# Binder mutations against the NET domain of C631.02

The target is the NET domain of bromodomain-containing protein C631.02 from Schizosaccharomyces pombe. The site of interest combines a helical surface with a short strand of alternating acidic and hydrophobic residues.

Target sequence: RSLSVDIYPPITYEMQNELAEQCNYLSADQLSHVAEILRAALPHLRNTDEIEIDVSAMPPDVFYKVYYYVCKGDEIGAEAL

Starting design, an 81-residue minibinder: GYTLRLRIARIINMTVYIFHIIPRELGEREVEEEKREMERITERIIREFEENVEDERAVEEIIIRYSERYRLIIRRRRRNQ

Structure prediction before any mutation:
């Protein structure tokens, strides 16, 4: 018998490093979208002109939304196959 | 991990995004110093844009000056619409 509480897989350092690295190359539109994701998920950011978040402290659902958009969107080119 | 910082400034017909990533290897004192430096730079940039908002050449010079050293993204509103 096991108690399964898994909502999302564990987030590794490699995933965090990849996200941080890819964020340096985002366009203005992509940064605006990341900000939108963060503000939608973290309501206290909706009325501020500043967003500060520790990547290792992100809620997993927020992390995966940003990670998928930033890292998987850039890797999913027309030649993925 | 990493700390994501995004500062958003609205200046009449422009929105300025100042994006910075702080590596986790920094100590708490060094993170605080980096935050203070970012605040000083942000305030300086905002002030320069506000003082020159009607001079398109001066605005372009500010963009060039600060974009080489900091991750700045500037979005302008269309003036004819």
């Amino acid at each position: 018998r096991s108690l399964s509480v898994d909502i999302y897989p564990p987030i590794t350092y490699e995933m965090q490093n990849e996200l941080a690295e890819q964020c340096n190359y985002l366009s203005a539109d992509q940064l605006s979208h990341v900000a939108e994701i963060l503000r939608a998920a973290l309501p206290h950011l909706r009325n501020t002109d500043e967003i500060e978040i520790d990547v290792s402290a992100m809620p997993p659902d927020v992390f995966y939304k940003v990670y998928y958009y930033v890292c998987k969107g850039d890797e999913i080119g027309a030649e993925a196959l | 991990g990493y700390t994501l910082r995004l500062r958003i400034a609205r200046i009449i017909n422009m929105t300025v995004y100042i994006f910075h990533i702080i590596p986790r290897e920094l100590g708490e004192r060094e993170v605080e110093e980096e935050k203070r430096e970012m605040e000083r730079i942000t305030e300086r940039i905002i002030r320069e844009f506000e003082e020159n908002v009607e001079d398109e050449r001066a605005v372009e010079e500010i963009i060039i000056r600060y974009s080489e050293r900091y991750r700045l993204i500037i979005r302008r509103r269309r003036r004819n619409q």

All structures and outcomes here are computed predictions, not measurements. Each mutant changes the binder and is compared with the best design so far, initially the starting design, which cannot be placed reliably on the target.

## 1. Thr3Trp, Ile8Asp and Ile21Val

Problem: True or false: relative to the starting design, Thr3Trp, Ile8Asp and Ile21Val would favor binding.

Solution: False; predicted binding stays equally poor. The binder's first strand gains an aromatic ring and a negative charge, and a side chain on its second shortens, but no dependable complex emerges.

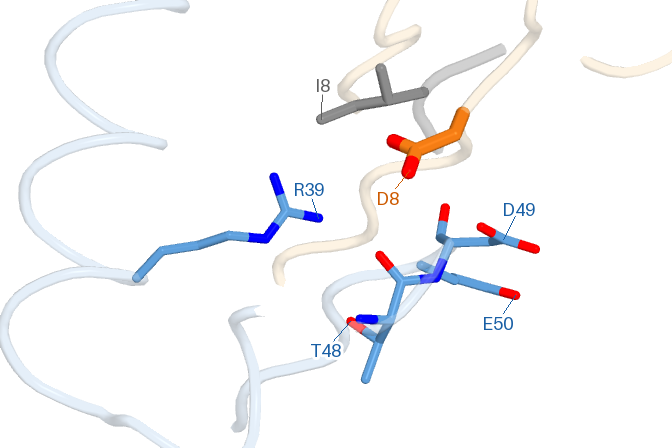
Ile8Asp near target Arg39, Asp49 and Glu50, with the old side chain gray, the new one orange and target residues blue. Each close-up shows one of several predicted models, with close polar atoms joined by dashes; the text goes by what most predictions agree on, which may be fewer bonds.

## 2. Tyr2Pro

Problem: Would the Tyr2Pro mutant outcompete the starting design for the target?

Solution: Plausibly not; they are predicted to be equally poor. Proline restricts the backbone of the binder's opening loop, but its placement on the target remains uncertain.

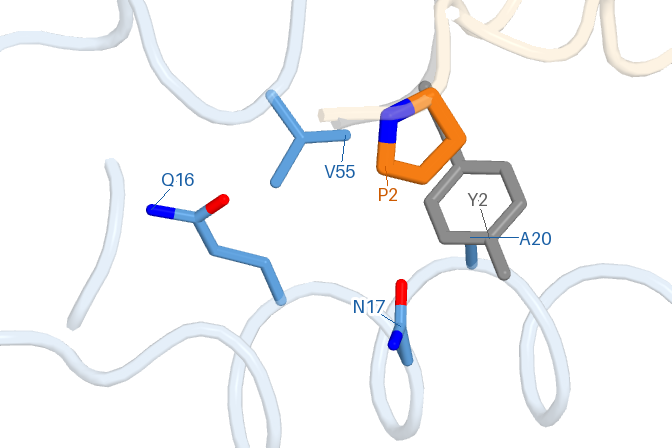
Tyr2Pro near target Asn17, Ala20 and Val55.

## 3. Phe19Val

Problem: In your opinion, does Phe19Val push affinity up or down?

Solution: Neither direction, the prediction suggests. Valine generally suits strands, but substituting it for this second-strand ring leaves the binder without a credible docking position.

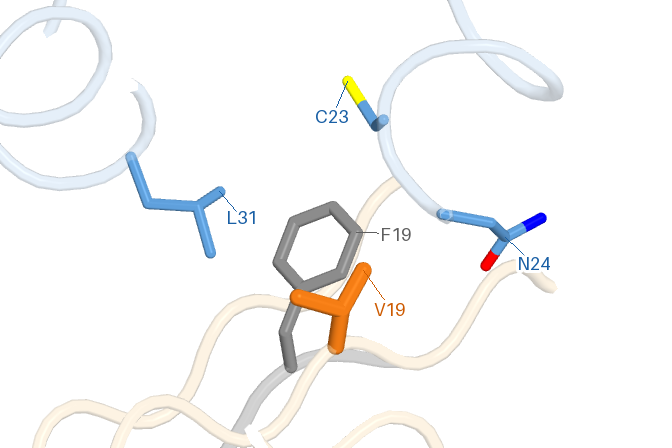
Phe19Val near target Cys23, Asn24 and Leu31.

## 4. Tyr2Pro, Ile21Pro and Arg75Gln

Problem: How would you characterize the impact of Tyr2Pro, Ile21Pro and Arg75Gln on the bound state?

Solution: The modeled bound state is as poor as before. Prolines enter the opening loop and second strand, and the third strand loses a charge, with no trustworthy contacts to compare.

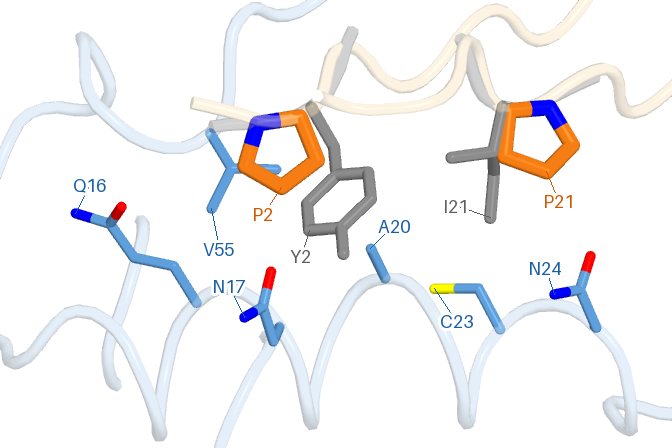
Tyr2Pro and Ile21Pro near target Ala20, Asn24 and Val55.

## 5. Arg7Tyr, Arg71Met and Arg75Lys

Problem: How do Arg7Tyr, Arg71Met and Arg75Lys look for binding?

Solution: Unremarkable, with predicted binding still poor. Removing positive charges from the first strand and a loop, while keeping one on the third strand, leaves the complex unresolved.

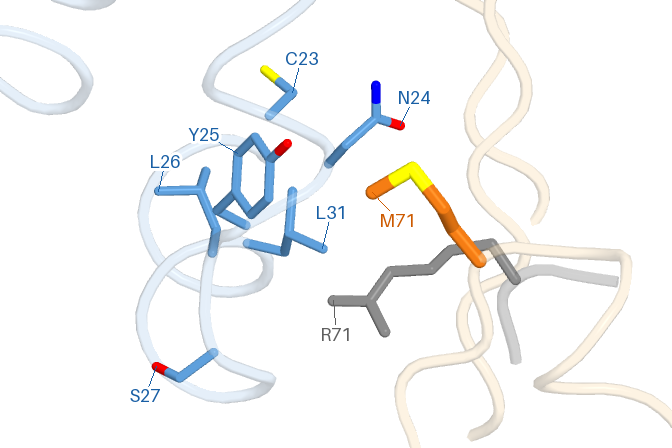
Arg71Met near target Asn24, Tyr25 and Leu26.

## 6. Met14Leu

Problem: True or false: relative to the starting design, Met14Leu would favor binding.

Solution: False; computed binding is unaffected. This second-strand exchange keeps the side chain hydrophobic, and the docking stays doubtful.

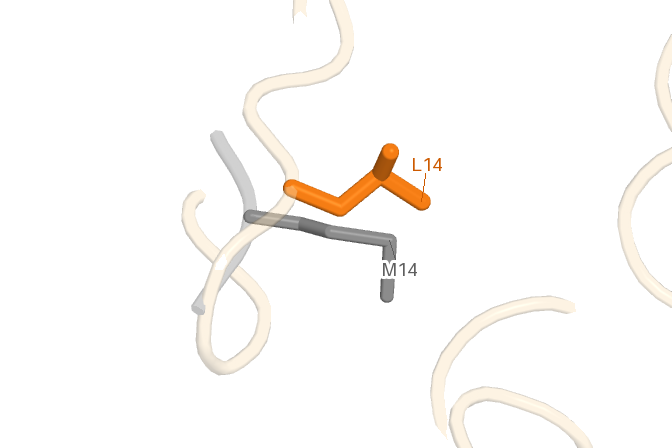
Met14Leu, with no target residue close enough to draw.

## 7. Leu6Ile

Problem: Would the Leu6Ile mutant outcompete the starting design?

Solution: Plausibly not; the predictions are evenly matched and poor. Moving a branch point on this first-strand side chain yields no reliable interface, so the starting design stays.

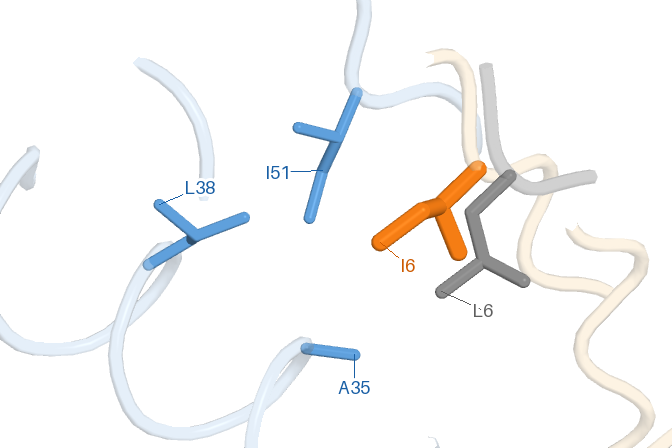
Leu6Ile near target Ala35, Leu38 and Ile51.

## 8. Ile73Asn

Problem: Would you say Ile73Asn pushes affinity up or down?

Solution: Up, by a large predicted margin. With isoleucine at this third-strand position there is no convincing complex. Now binder Asn73 rests against target Asn24 and hydrogen-bonds to the backbone of target Cys23, Asn24 and Leu26. An amide can satisfy exposed backbone groups as a hydrocarbon cannot, which probably anchors the binder. Ile73Asn is carried forward.

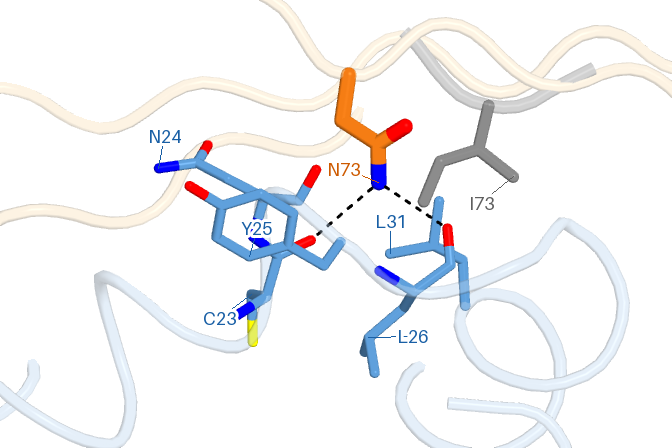
Ile73Asn near target Cys23, Asn24 and Leu26, with the previous binder laid onto the mutant's pose.

## 9. Ile21Phe

Problem: How would you characterize the impact of Ile21Phe on the bound state?

Solution: The modeled bound state is greatly destabilized. Both side chains reach target Ala20 from the second strand, but other contacts shift. Binder Tyr2 gains contact with target Tyr13 and Gln16. Meanwhile binder Leu4 and Phe19 lose their packing against target Ile53 and Asn24, respectively, and binder Arg5 loses its salt bridge to target Glu50. The bulkier ring may wedge the sheet out of position. Binder Ile21 stays.

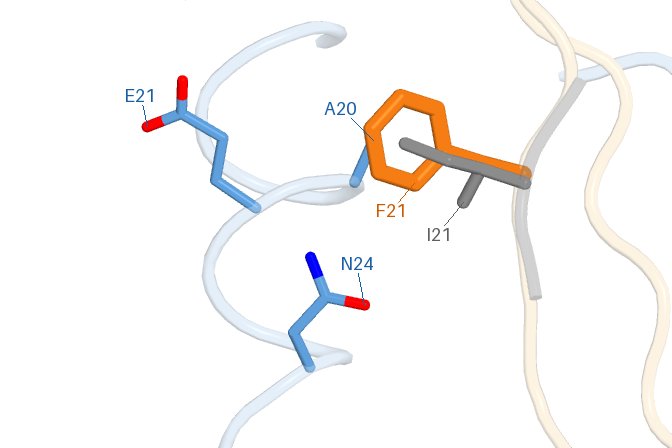
Ile21Phe near target Ala20, Glu21 and Asn24.

## 10. Tyr2Pro

Problem: How does Tyr2Pro look for binding with binder Asn73 present?

Solution: Promising: predicted binding improves. Tyrosine lies against target Asn17 and Ala20, whereas proline meets target Ala20 and Val55, keeping the backbone hydrogen bond to Val55. The backbone of binder Gly1 now bonds to target Asp54 and Ser56. Binder Ile21 also reaches target Glu21, while binder Arg24 stops packing against target Asp54.

The compact ring may seat the loop better, a benefit that apparently needs an already docked binder, since mutant 2 shows none. Tyr2Pro is kept.

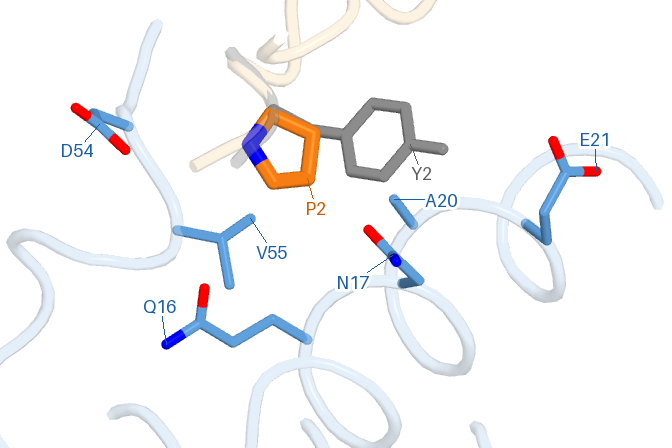
Tyr2Pro near target Ala20, Asp54 and Val55.

## 11. Thr3Ile, Glu61Arg and Arg76Tyr

Problem: True or false: relative to the best design so far, Thr3Ile, Glu61Arg and Arg76Tyr would favor binding.

Solution: True, though the predicted gain is slight. On the first strand, threonine touches target Glu52, while the larger isoleucine also covers target Asp54. Binder position 61, in the second helix, makes no lasting contact, and third-strand position 76 only grazes target Ala28, before and after. The added packing may help, but no mutation is tested alone. All three are kept.

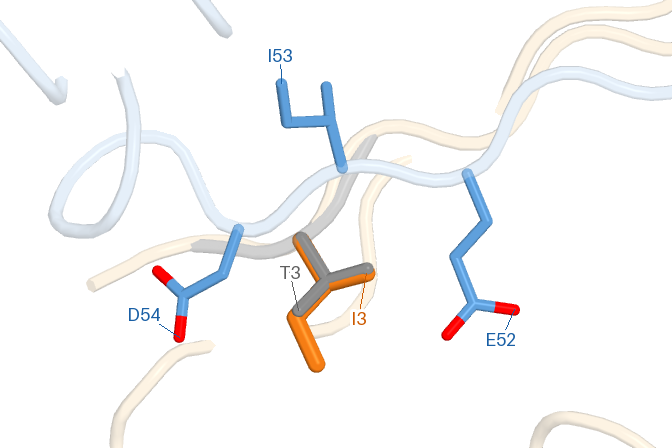
Thr3Ile near target Glu52, Ile53 and Asp54.

## 12. Glu39Ser, Arg71Gly and Arg75Gln

Problem: Would a mutant with Glu39Ser, Arg71Gly and Arg75Gln outcompete the best design so far?

Solution: Yes, plausibly, by a slight predicted margin. At binder position 75, glutamine gives up arginine's hydrogen bonds to the backbone of target Tyr25 and Leu26, still meets target Ser27 and Ala28, and adds Leu31. Binder position 39, in the first helix, has no persistent contact, and loop position 71 brushes target Asn24 either way. Binder Ile21 loses touch with target Glu21. These contacts do not clearly explain the gain, and the mutations go forward together.

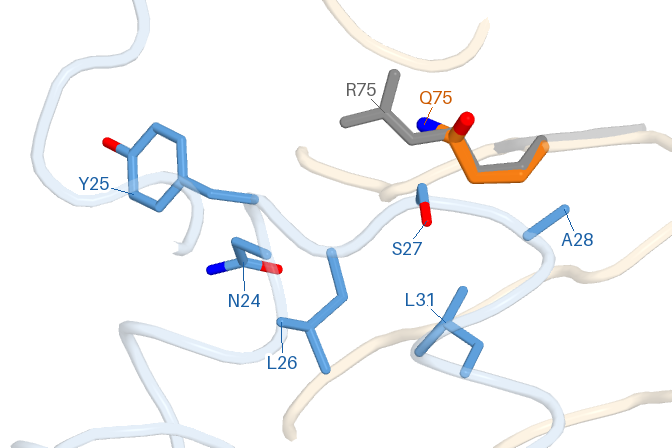
Arg75Gln near target Ser27, Ala28 and Leu31.

## 13. Tyr17Phe, Ile21Val and Arg77Glu

Problem: In your view, do Tyr17Phe, Ile21Val and Arg77Glu push affinity up or down?

Solution: Neither, it seems; predicted affinity is about the same. On the second strand, phenylalanine preserves tyrosine's packing with target Ala28, Leu31 and Ser32, and valine still meets target Ala20. On the third, Arg77Glu replaces a salt bridge to target Asp29 and a hydrogen bond to target Ser32 with a like charge near Asp29. Binder Arg24 also loses its salt bridge to target Asp54. The contacts do not explain why this costs so little. None of the mutations is kept.

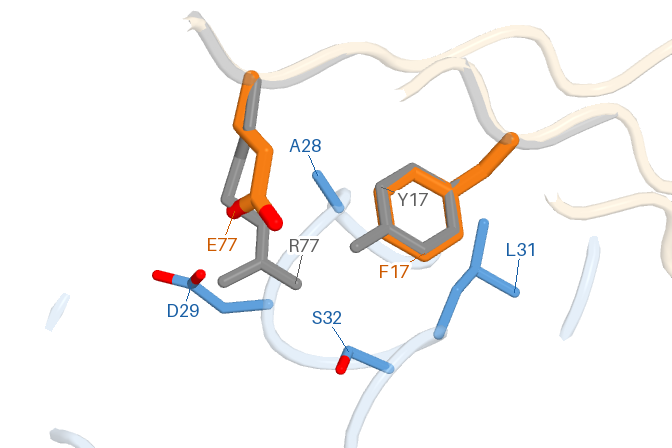
Tyr17Phe and Arg77Glu near target Ala28, Asp29, Leu31 and Ser32.

## 14. Pro2Tyr, Ile21Ser and Gln75Arg

Problem: How would you characterize the impact of Pro2Tyr, Ile21Ser and Gln75Arg on the bound state?

Solution: Its computed stability is essentially unaltered. Binder Tyr2 and Arg75 resume their earlier contacts, binder Gly1 loses its hydrogen bonds, and serine only skims target Ala20. Binder Arg24 gains packing against target Asp54, as does binder Arg77 against target Ala28 and Asp29. Gains may offset losses, so proline's advantage could be masked or depend on context. This mutant is set aside.

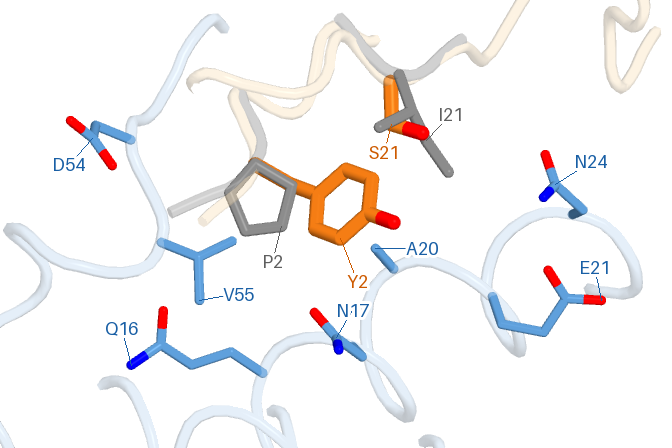
Pro2Tyr and Ile21Ser near target Asn17, Ala20 and Val55.

## 15. Gly71Leu

Problem: How does Gly71Leu look for binding?

Solution: Unremarkable, with predicted binding about unchanged. In this loop, glycine scarcely reaches target Asn24 and leucine holds no contact, suggesting a peripheral position. Binder Arg7 gains a hydrogen bond to the backbone of target Asp49, and binder Arg24 trades its salt bridge with target Asp54 for packing against target Tyr13. Glycine stays.

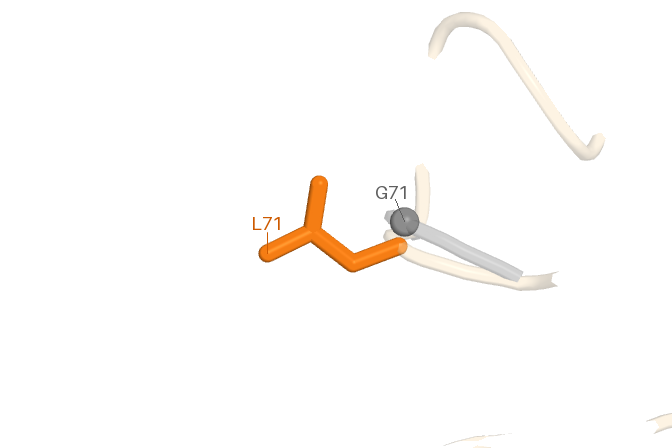
Gly71Leu, with no target residue near enough to show.

## What this target wants from a binder

The best design overall is mutant 12, predicted to bind far better than the start. It carries Tyr2Pro, Thr3Ile, Glu39Ser, Glu61Arg, Arg71Gly, Ile73Asn, Arg75Gln and Arg76Tyr.

Final sequence: GPILRLRIARIINMTVYIFHIIPRELGEREVEEEKREMSRITERIIREFEENVEDERAVERIIIRYSERYGLNIQYRRRNQ

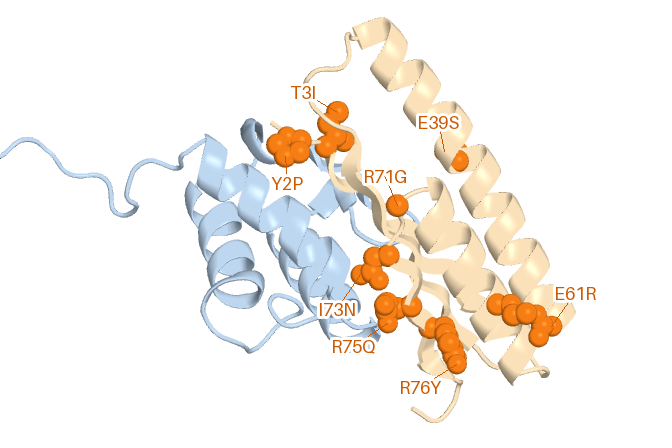
The whole final complex, with the target pale blue, the binder pale orange and side chains that differ from the start as orange spheres.

Above all, the predictions favor asparagine at binder position 73, bonding to the target backbone around Asn24. They also favor pairing along the target's strand: binder Pro2, Leu4, Leu6 and Ile8 make backbone hydrogen bonds with target Val55, Ile53, Ile51 and Asp49, respectively. Proline helps at position 2 once the binder is docked. Positive side chains at binder Arg5, Arg7 and Lys35 complement target Asp49, Glu50 and Glu52, although their contributions are not isolated.

Against the target's helices, the modeled binder uses aromatic rings at positions 17 and 19, a modest side chain at 21 and glutamine at 75. The salt bridges from binder Arg24 and Arg77 appear less essential. The predictions argue against hydrophobic isoleucine at binder position 73 and bulky phenylalanine at 21.